User: The target is the bacterial UPF0102 protein AB198_00040: MYNKNFSKEPTEKQKIGQIGEDRACEYLEKNGYGVIERNYLKKWGEIDIVAKKASKIHFIEVKSVSRNLEDVTHVTKDTYNPEDNMHPWKLERLGRAVQSYLLDRNVPDEVEWQFDLVTVYIDMNKRLSRVEIMEDLVL

The starting antibody Fv, with heavy (HC) and light (LC) chains each numbered sequentially, is: VH: EVQLQQSGPELVKPGASVKISCKASGYIFRFYNMNWVKQSHGKNLEWIGLIESSRGKTRYNQKFKGKATLTVDKSSRTAYMELLSLTSEDSAVYYCARSLLFPRYMDVWGAGTTVTVSS VL: DIQMTQTTSSLSASLGDRVTISCRASQDISNFLHWYQQKPDGTVNLLIFYASSLQSGVPSRFSGSGSGTDYSLTISNLEQEDIATYFCQQGYSFPWTFGGGTKLEIK

Structure prediction before any mutation:
């Protein structure tokens, strides 16, 4: 479904982030996740995507990386390691938001959850992307 | 009032294991992590690891992998740490301390459990 | 692992004094620096989190400052109950690490 809220002129960074989040949702649904909610936002933190798979809630951070075609179509070990870029203040804000979500949505105590990082590599010129997921992080 | 009640002192022989407990009260247990900290000779503090009270997931300081095992019992709101293959270097005071769901600091500490390993 | 250094291991001061305890990290820790007080009986209390935020219930005579690699805890108007050892801790990256502690005594 196209995002109807895309009515203002976004910066290049905002465009990359929106594409990345859209691609993450497509990947997740293709791989058996049910996306419950996007962009859960509080003053003190945010969750990019909330999804469900096998009765477990997945709190998903999306990281978008702009690269040329060679980087998007290949896995290279000598360039960028996106999982290393979860800055500690971002993790703390995520933790606060997850706690708020569990309370706000009355998530039962027995429901399991985990934190995942989805990295979306985007070549804006060639309109290509690649999605990778790092599951079950301990923050 | 938030409280972490730790089990009493332990006197153990080298080579044995010991399991110490930390019972939580006064807060919603599943919203926090439980950390364990070692203090040697009243001086150095070393973070051993944490366990998420909600999922049972653990994170260990590499130094303590194989030495310490962290568990929780959600029904009794109790965290446990088992120390294996004890030596005199394991003699210390061990603290439990809670932190937020995604931890950066430890806001409430237990009173500590003294473990003495003597030959 | 990030090393945390408290170069002063013990400090003597008089009641009413202002004291400053320093803590240095081996790399930039982006204000993920926390201060703990350990009383002589072993009781540990969080004083300051994120470099300068005062924990609820902690007297306002405690304050924290610093950024990057260099951080300080200041105790103004020193009181008898402030006899303790003070530890800094970084929460920037695992494993969490502590400074060696600064023992404060009242002369």
């Amino acid at each position: 479904m196209y995002n109807k809220n895309f009515s203002k002129e976004p910066t290049e960074k905002q465009k990359i982030g929106q594409i990345g989040e859209d691609r993450a949702c497509e990947y997740l649904e293709k791989n058996g996740y049910g996306v419950i909610e996007r962009n859960y936002l509080k003053k003190w933190g945010e969750i990019d995507i909330v999804a469900k798979k096998a009765s477990k809630i997945h709190f998903i951070e999306v990281k978008s990386v702009s690269r040329n075609l060679e980087d998007v179509t290949h896995v290279t070990k000598d360039t960028y390691n996106p999982e290393d870029n979860m800055h500690p203040w971002k993790l703390e804000r995520l933790g606060r938001a997850v706690q708020s979500y569990l309370l706000d949505r009355n998530v039962p105590d027995e429901v399991e959850w985990q934190f995942d990082l989805v990295t979306v590599y985007i070549d804006m010129n060639k309109r290509l992307s690649r999605v990778e997921i790092m599951e079950d992080l301990v923050l | 009032e938030v409280q972490l009640q730790q089990s009493g002192p332990e006197l153990v022989k080298p080579g044995a294991s010991v399991k110490i407990s930390c019972k939580a009260s006064g807060y919603i247990f599943r919203f926090y992590n439980m950390n364990w900290v070692k203090q040697s000779h009243g001086k150095n503090l070393e973070w051993i690891g944490l366990i998420e009270s909600s999922r049972g997931k653990t994170r260990y300081n590499q130094k303590f992998k194989g030495k310490a095992t962290l568990t929780v019992d959600k029904s009794s709101r109790t965290a446990y740490m088992e120390l294996l293959s004890l030596t005199s270097e394991d003699s210390a005071v061990y603290y439990c301390a809670r932190s937020l769901l995604f931890p950066r600091y430890m806001d409430v500490w237990g009173a500590g459990t003294t473990v003495t390993v003597s030959s | 692992d990030i090393q945390m250094t408290q170069t002063t291991s013990s400090l003597s001061a008089s009641l009413g004094d202002r004291v400053t305890i320093s803590c240095r990290a081996s790399q930039d820790i982006s204000n993920f620096l926390h201060w703990y007080q350990q009383k002589p009986d072993g009781t540990v209390n969080l004083l300051i989190f994120y470099a300068s935020s005062l924990q609820s219930g902690v007297p306002s005579r405690f304050s924290g400052s610093g950024s990057g690699t260099d951080y300080s805890l200041t105790i103004s108007n020193l009181e008898q109950e402030d006899i303790a050892t003070y530890f800094c801790q970084q929460g920037y990256s695992f494993p969490w690490t502590f400074g060696g502690g600064t023992k404060l005594e009242i002369k």

Model: All structures and binding changes here are computational predictions, unconfirmed by measurement.

User: How would you describe the impact of HC P103V + LC F94S on binding?

Model: Positive, by prediction. In CDR-H3, HC P103 rests against target L139, whereas the valine meets E92 on a target helix. LC F94 only grazes target V138, so little contact is sacrificed with serine. These shifts don't clearly explain the gain, but both changes enter the template.

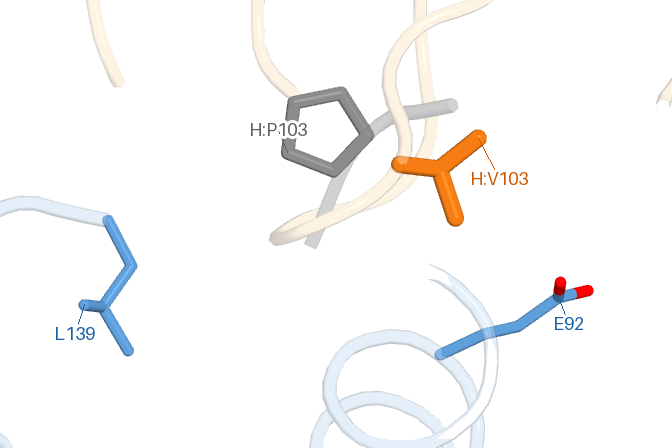
HC P103V near target E92 and L139, with the old side chain gray, the new one orange and target residues blue. Only one of the repeated predictions is pictured each time, with dashes for its possible hydrogen bonds; only those that persist from model to model count as bonds in the text.

User: What would you expect from HC F31Y?

Model: Expect roughly unchanged binding. HC F31, in CDR-H1, lies against target Q99 and L103, which tyrosine only brushes. The added hydroxyl seems to offer nothing, and the template stays.

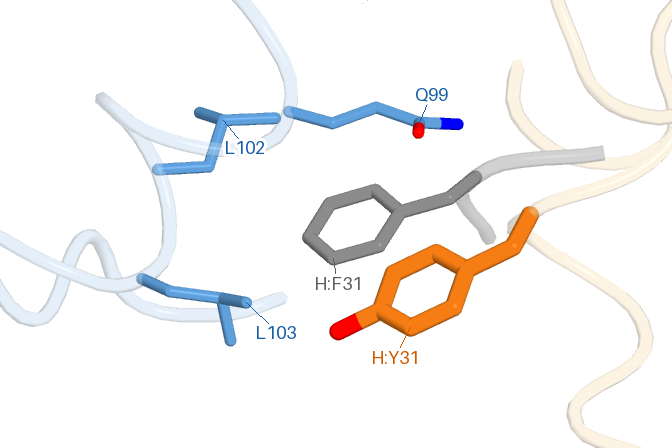
HC F31Y with target Q99, L102 and L103.

User: Does HC F31S + HC R55H + LC F32W do anything to binding?

Model: Not really, it's predicted to be neutral. HC S31 gives up target L103 but hydrogen-bonds to Q99. In CDR-H2, HC H55 keeps the hydrogen bond to the target W113 backbone but loses the D136 salt bridge. LC W32 trades target H87 for L91. Gains and losses may cancel, and none of these changes is kept.

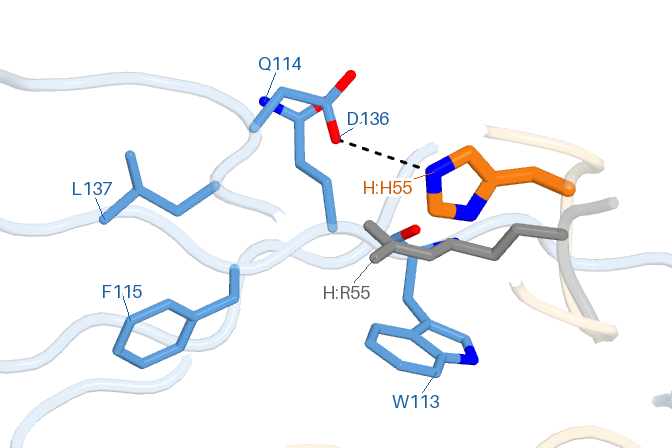
HC R55H with target W113, Q114 and D136.

User: Would HC F31Y + HC R59L + HC F102L tighten or loosen the grip?

Model: Loosen it, the prediction says. HC L59 cannot make arginine's hydrogen bond to the target V138 backbone. HC L102 leaves target G95 for L94 and F115. Since HC F31Y alone is neutral, suspicion falls on the other two changes.

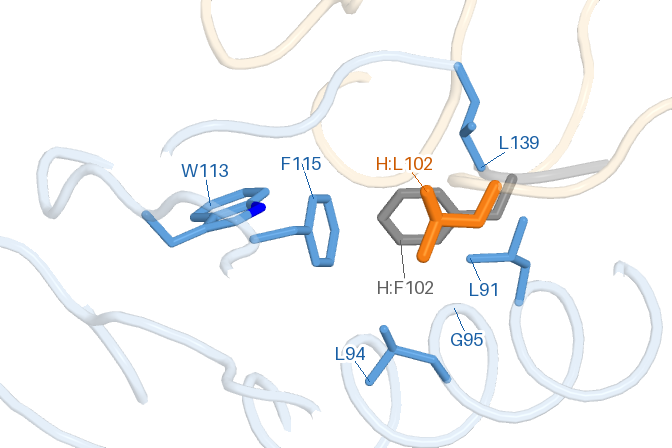
HC F102L with target L91, L94, G95, F115 and L139.

User: Does HC R30S + HC R55I + HC R59P give better affinity than the template?

Model: No, far poorer predicted affinity. In the template, HC R30 and R55 form salt bridges with target D109 and D136, and HC R59 bonds to the V138 backbone. The candidate has no reliable binding arrangement, so its contacts are unknown. Removing so much positive charge opposite acidic residues is a plausible cause.

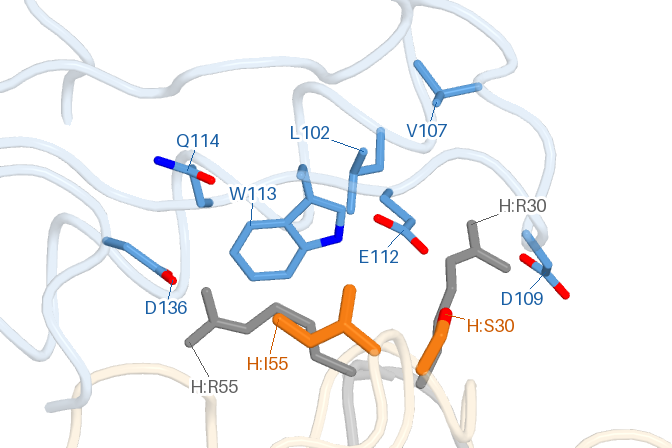
HC R55I and HC R30S with target D109, W113 and D136.

User: How would you describe the impact of HC R30L + HC L100F?

Model: Negative, by prediction. HC L30 still touches target D109 but cannot pair with its charge. HC F100 reaches target G95, R96 and Q99, where leucine only skims Q99. That extra contact may not repay the lost salt bridge, though neither change is isolated.

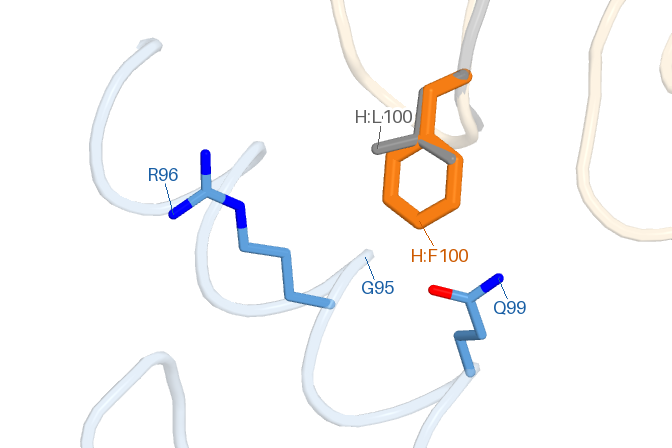
HC L100F with target G95, R96 and Q99.

User: What would you expect from HC F31N + HC K57V?

Model: Expect much weaker binding, with no dependable placement on the target. The changes remove the HC F31 ring from target Q99 and L103, and the HC K57 salt bridge to D136. Position 31 takes tyrosine or serine in neutral candidates, so I suspect the lost lysine.

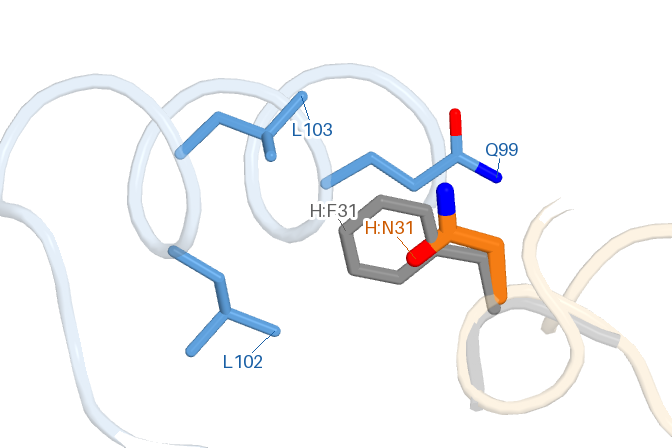
HC F31N with target Q99, L102 and L103.

User: Does HC R55P + HC F102S do anything to binding?

Model: Not really, it's modelled as neutral. HC P55 loses the bonds to target W113 and D136 and sits against E112. HC S102 replaces ring contacts at target L91 and G95 with hydrogen bonds to the L91 and E92 backbone. Neither original side chain looks indispensable, but the template stays.

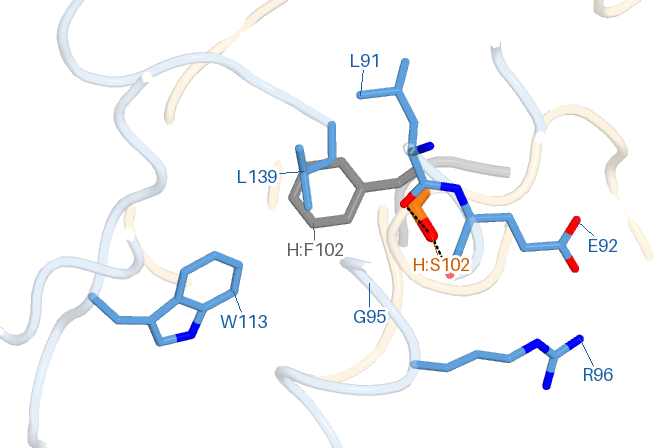
HC F102S with target L91, E92, G95 and L139.

User: Would HC L101F tighten or loosen the grip?

Model: Tighten it greatly, according to the prediction. In CDR-H3, HC L101 leans only on target W113. Phenylalanine keeps that contact and adds G95, V98, Q99, F115 and L139. Its flat ring seems to fill a largely hydrophobic pocket between helix and strand that leucine underfills. This becomes the template.

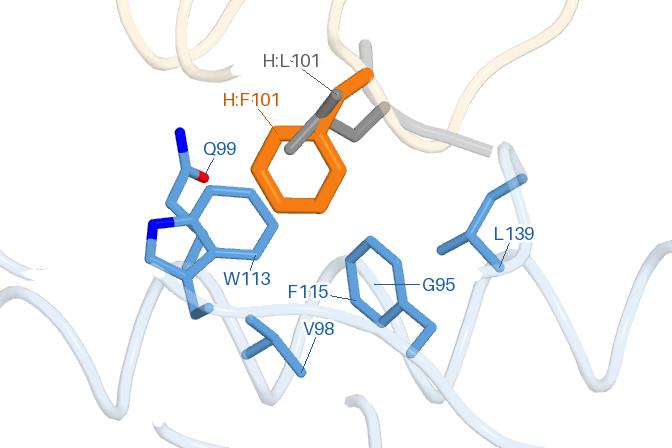
HC L101F with target G95, V98, Q99, W113, F115 and L139.

User: Does HC F101W + LC S30T give better affinity than the template?

Model: No, far poorer predicted affinity. HC W101 hydrogen-bonds to target Q99 but loses W113. In CDR-L1, LC T30 loses serine's hydrogen bond to target H87 while gaining a backbone bond with W89. Tryptophan may be too bulky for the pocket, but either change could be responsible.

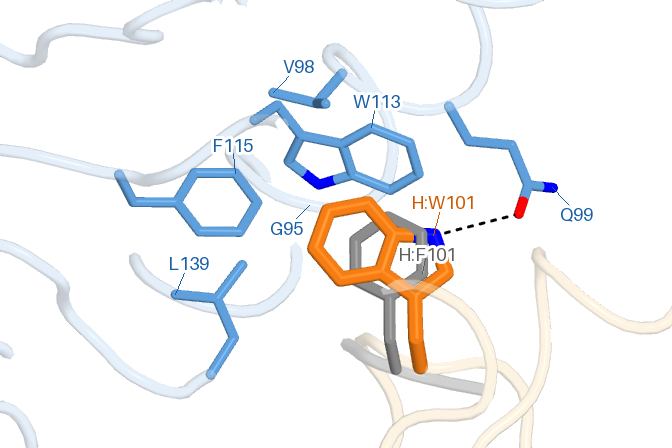
HC F101W with target V98, Q99, W113 and F115.

User: How would you describe the impact of HC R55Q?

Model: Negligible, by prediction. Glutamine loses the bonds to target D136 and L137, keeps the one to the W113 backbone, and adds one to target K56. HC K57 also gains a bond to the D136 backbone, perhaps compensating. The template keeps arginine.

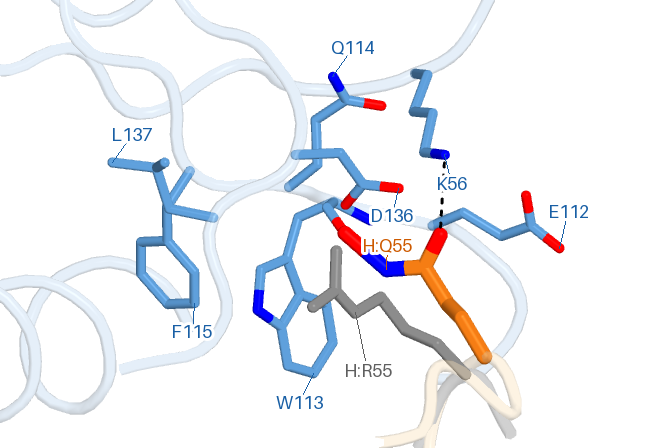
HC R55Q with target K56, W113, D136 and L137.

User: What would you expect from LC S30Y + LC W96Y?

Model: Expect weaker binding. LC Y30 loses the hydrogen bond to target H87 and hardly engages that loop, perhaps because it is too large. Neither residue at LC 96 makes lasting target contact. HC K57 also loses contact with target D136 and V138, so the effect may be partly indirect.

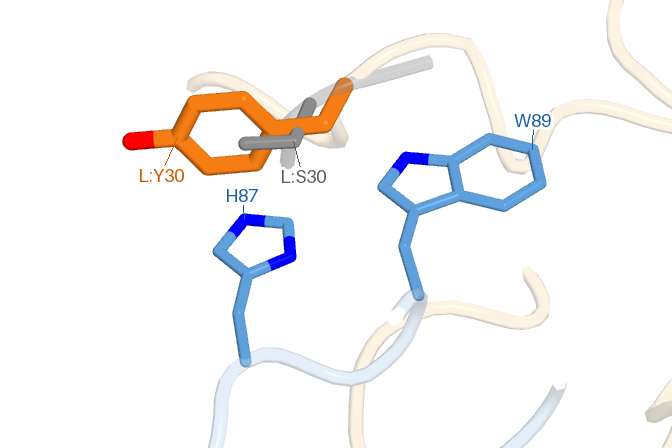
LC S30Y with target H87 and W89.

User: Does HC E52Y + HC V103K + LC W96R do anything to binding?

Model: Yes, it's predicted to strengthen it. HC E52 touches only target V138, while tyrosine adds F115 and a hydrogen bond to the L139 backbone. HC K103 forms a salt bridge with target E92, which valine by now scarcely reaches. LC R96 just grazes target L139. Added positive charge and aromatic contact probably suit this acidic, partly hydrophobic surface, though the credit can't be divided. All three changes join the template.

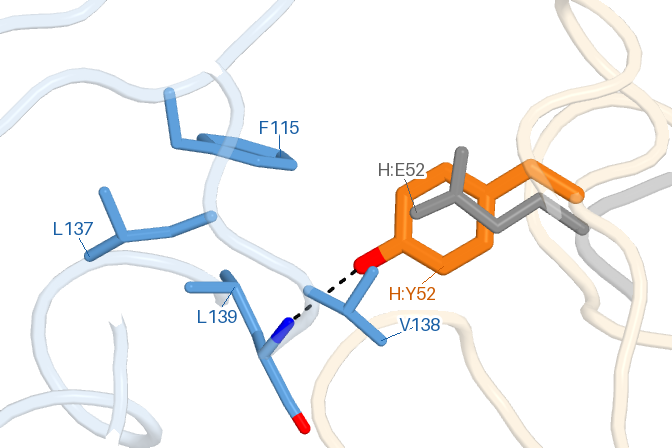
HC E52Y with target F115, V138 and L139.

User: Would LC F32Y + LC Y92W tighten or loosen the grip?

Model: Neither, by prediction. LC Y32 stays on target P88 and adds hydrogen bonds to E92 and the W89 backbone, while LC W92 extends from P88 to H87. However, LC S30 and Y50 lose their contacts with target W89, possibly offsetting this. The template stays.

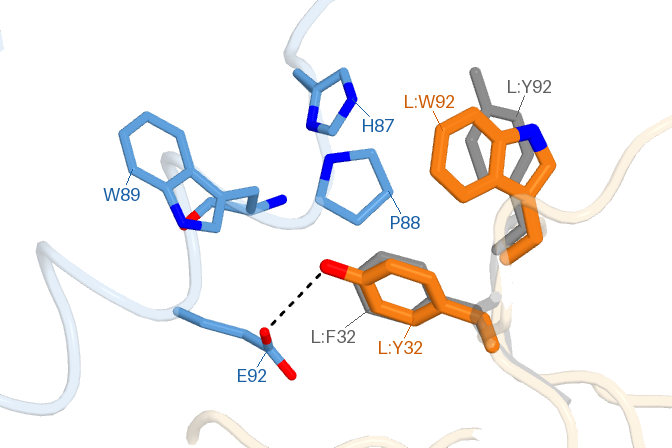
LC F32Y and LC Y92W with target H87, P88, W89 and E92.

User: Does HC R104L give better affinity than the template?

Model: No, far poorer predicted affinity. HC R104 hydrogen-bonds to the backbone of target L139, which leucine cannot do. HC L50, Y52 and R59 lose contacts too, suggesting that this CDR-H3 arginine helps seat CDR-H2.

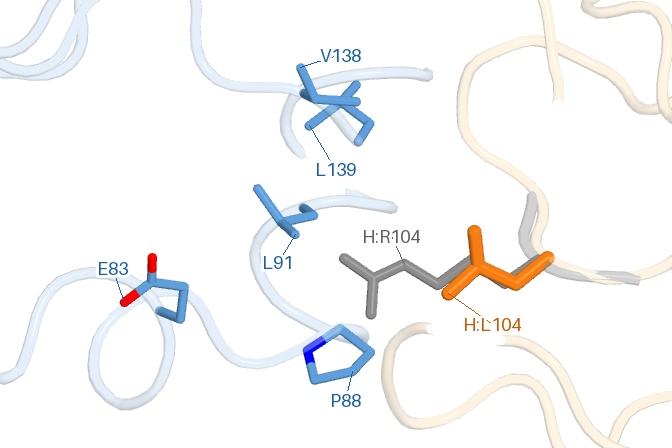
HC R104L with target E83, V138 and L139.

User: Which design is best overall, and what does this target want?

Model: The best carries HC E52Y + HC L101F + HC P103K + LC F94S + LC W96R, and is predicted to bind far better than the start: VH: EVQLQQSGPELVKPGASVKISCKASGYIFRFYNMNWVKQSHGKNLEWIGLIYSSRGKTRYNQKFKGKATLTVDKSSRTAYMELLSLTSEDSAVYYCARSLFFKRYMDVWGAGTTVTVSS VL: DIQMTQTTSSLSASLGDRVTISCRASQDISNFLHWYQQKPDGTVNLLIFYASSLQSGVPSRFSGSGSGTDYSLTISNLEQEDIATYFCQQGYSSPRTFGGGTKLEIK

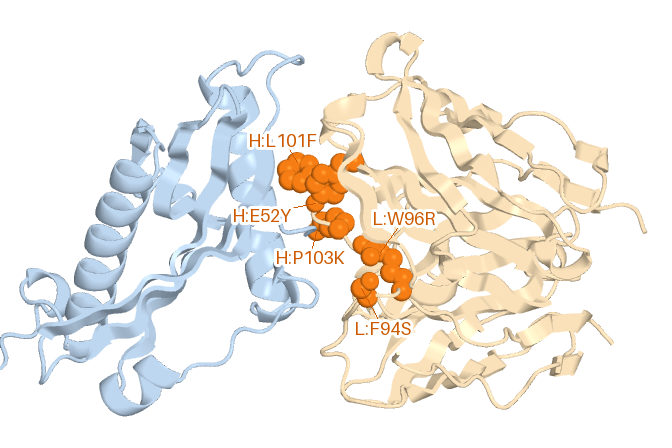
The final complex, with the target pale blue, the binder pale orange and side chains that differ from the start as orange spheres.

The predictions most clearly favor phenylalanine at HC 101, in the pocket around target V98, F115 and L139, and arginine at HC 104, bonding to the L139 backbone. Evidence from combined changes also favors tyrosine at HC 52, a small serine at LC 30, and positive side chains at HC 30, 57, 59 and 103, facing target D109, D136, E83 and E92 respectively.

HC 31 and 55 look tolerant, and larger aromatics at LC 32 and 92 bring no predicted gain around target P88. The predictions argue against leucine at HC 104 and, less certainly, against stripping the other charged anchors or adding bulk at LC 30 or beyond phenylalanine at HC 101.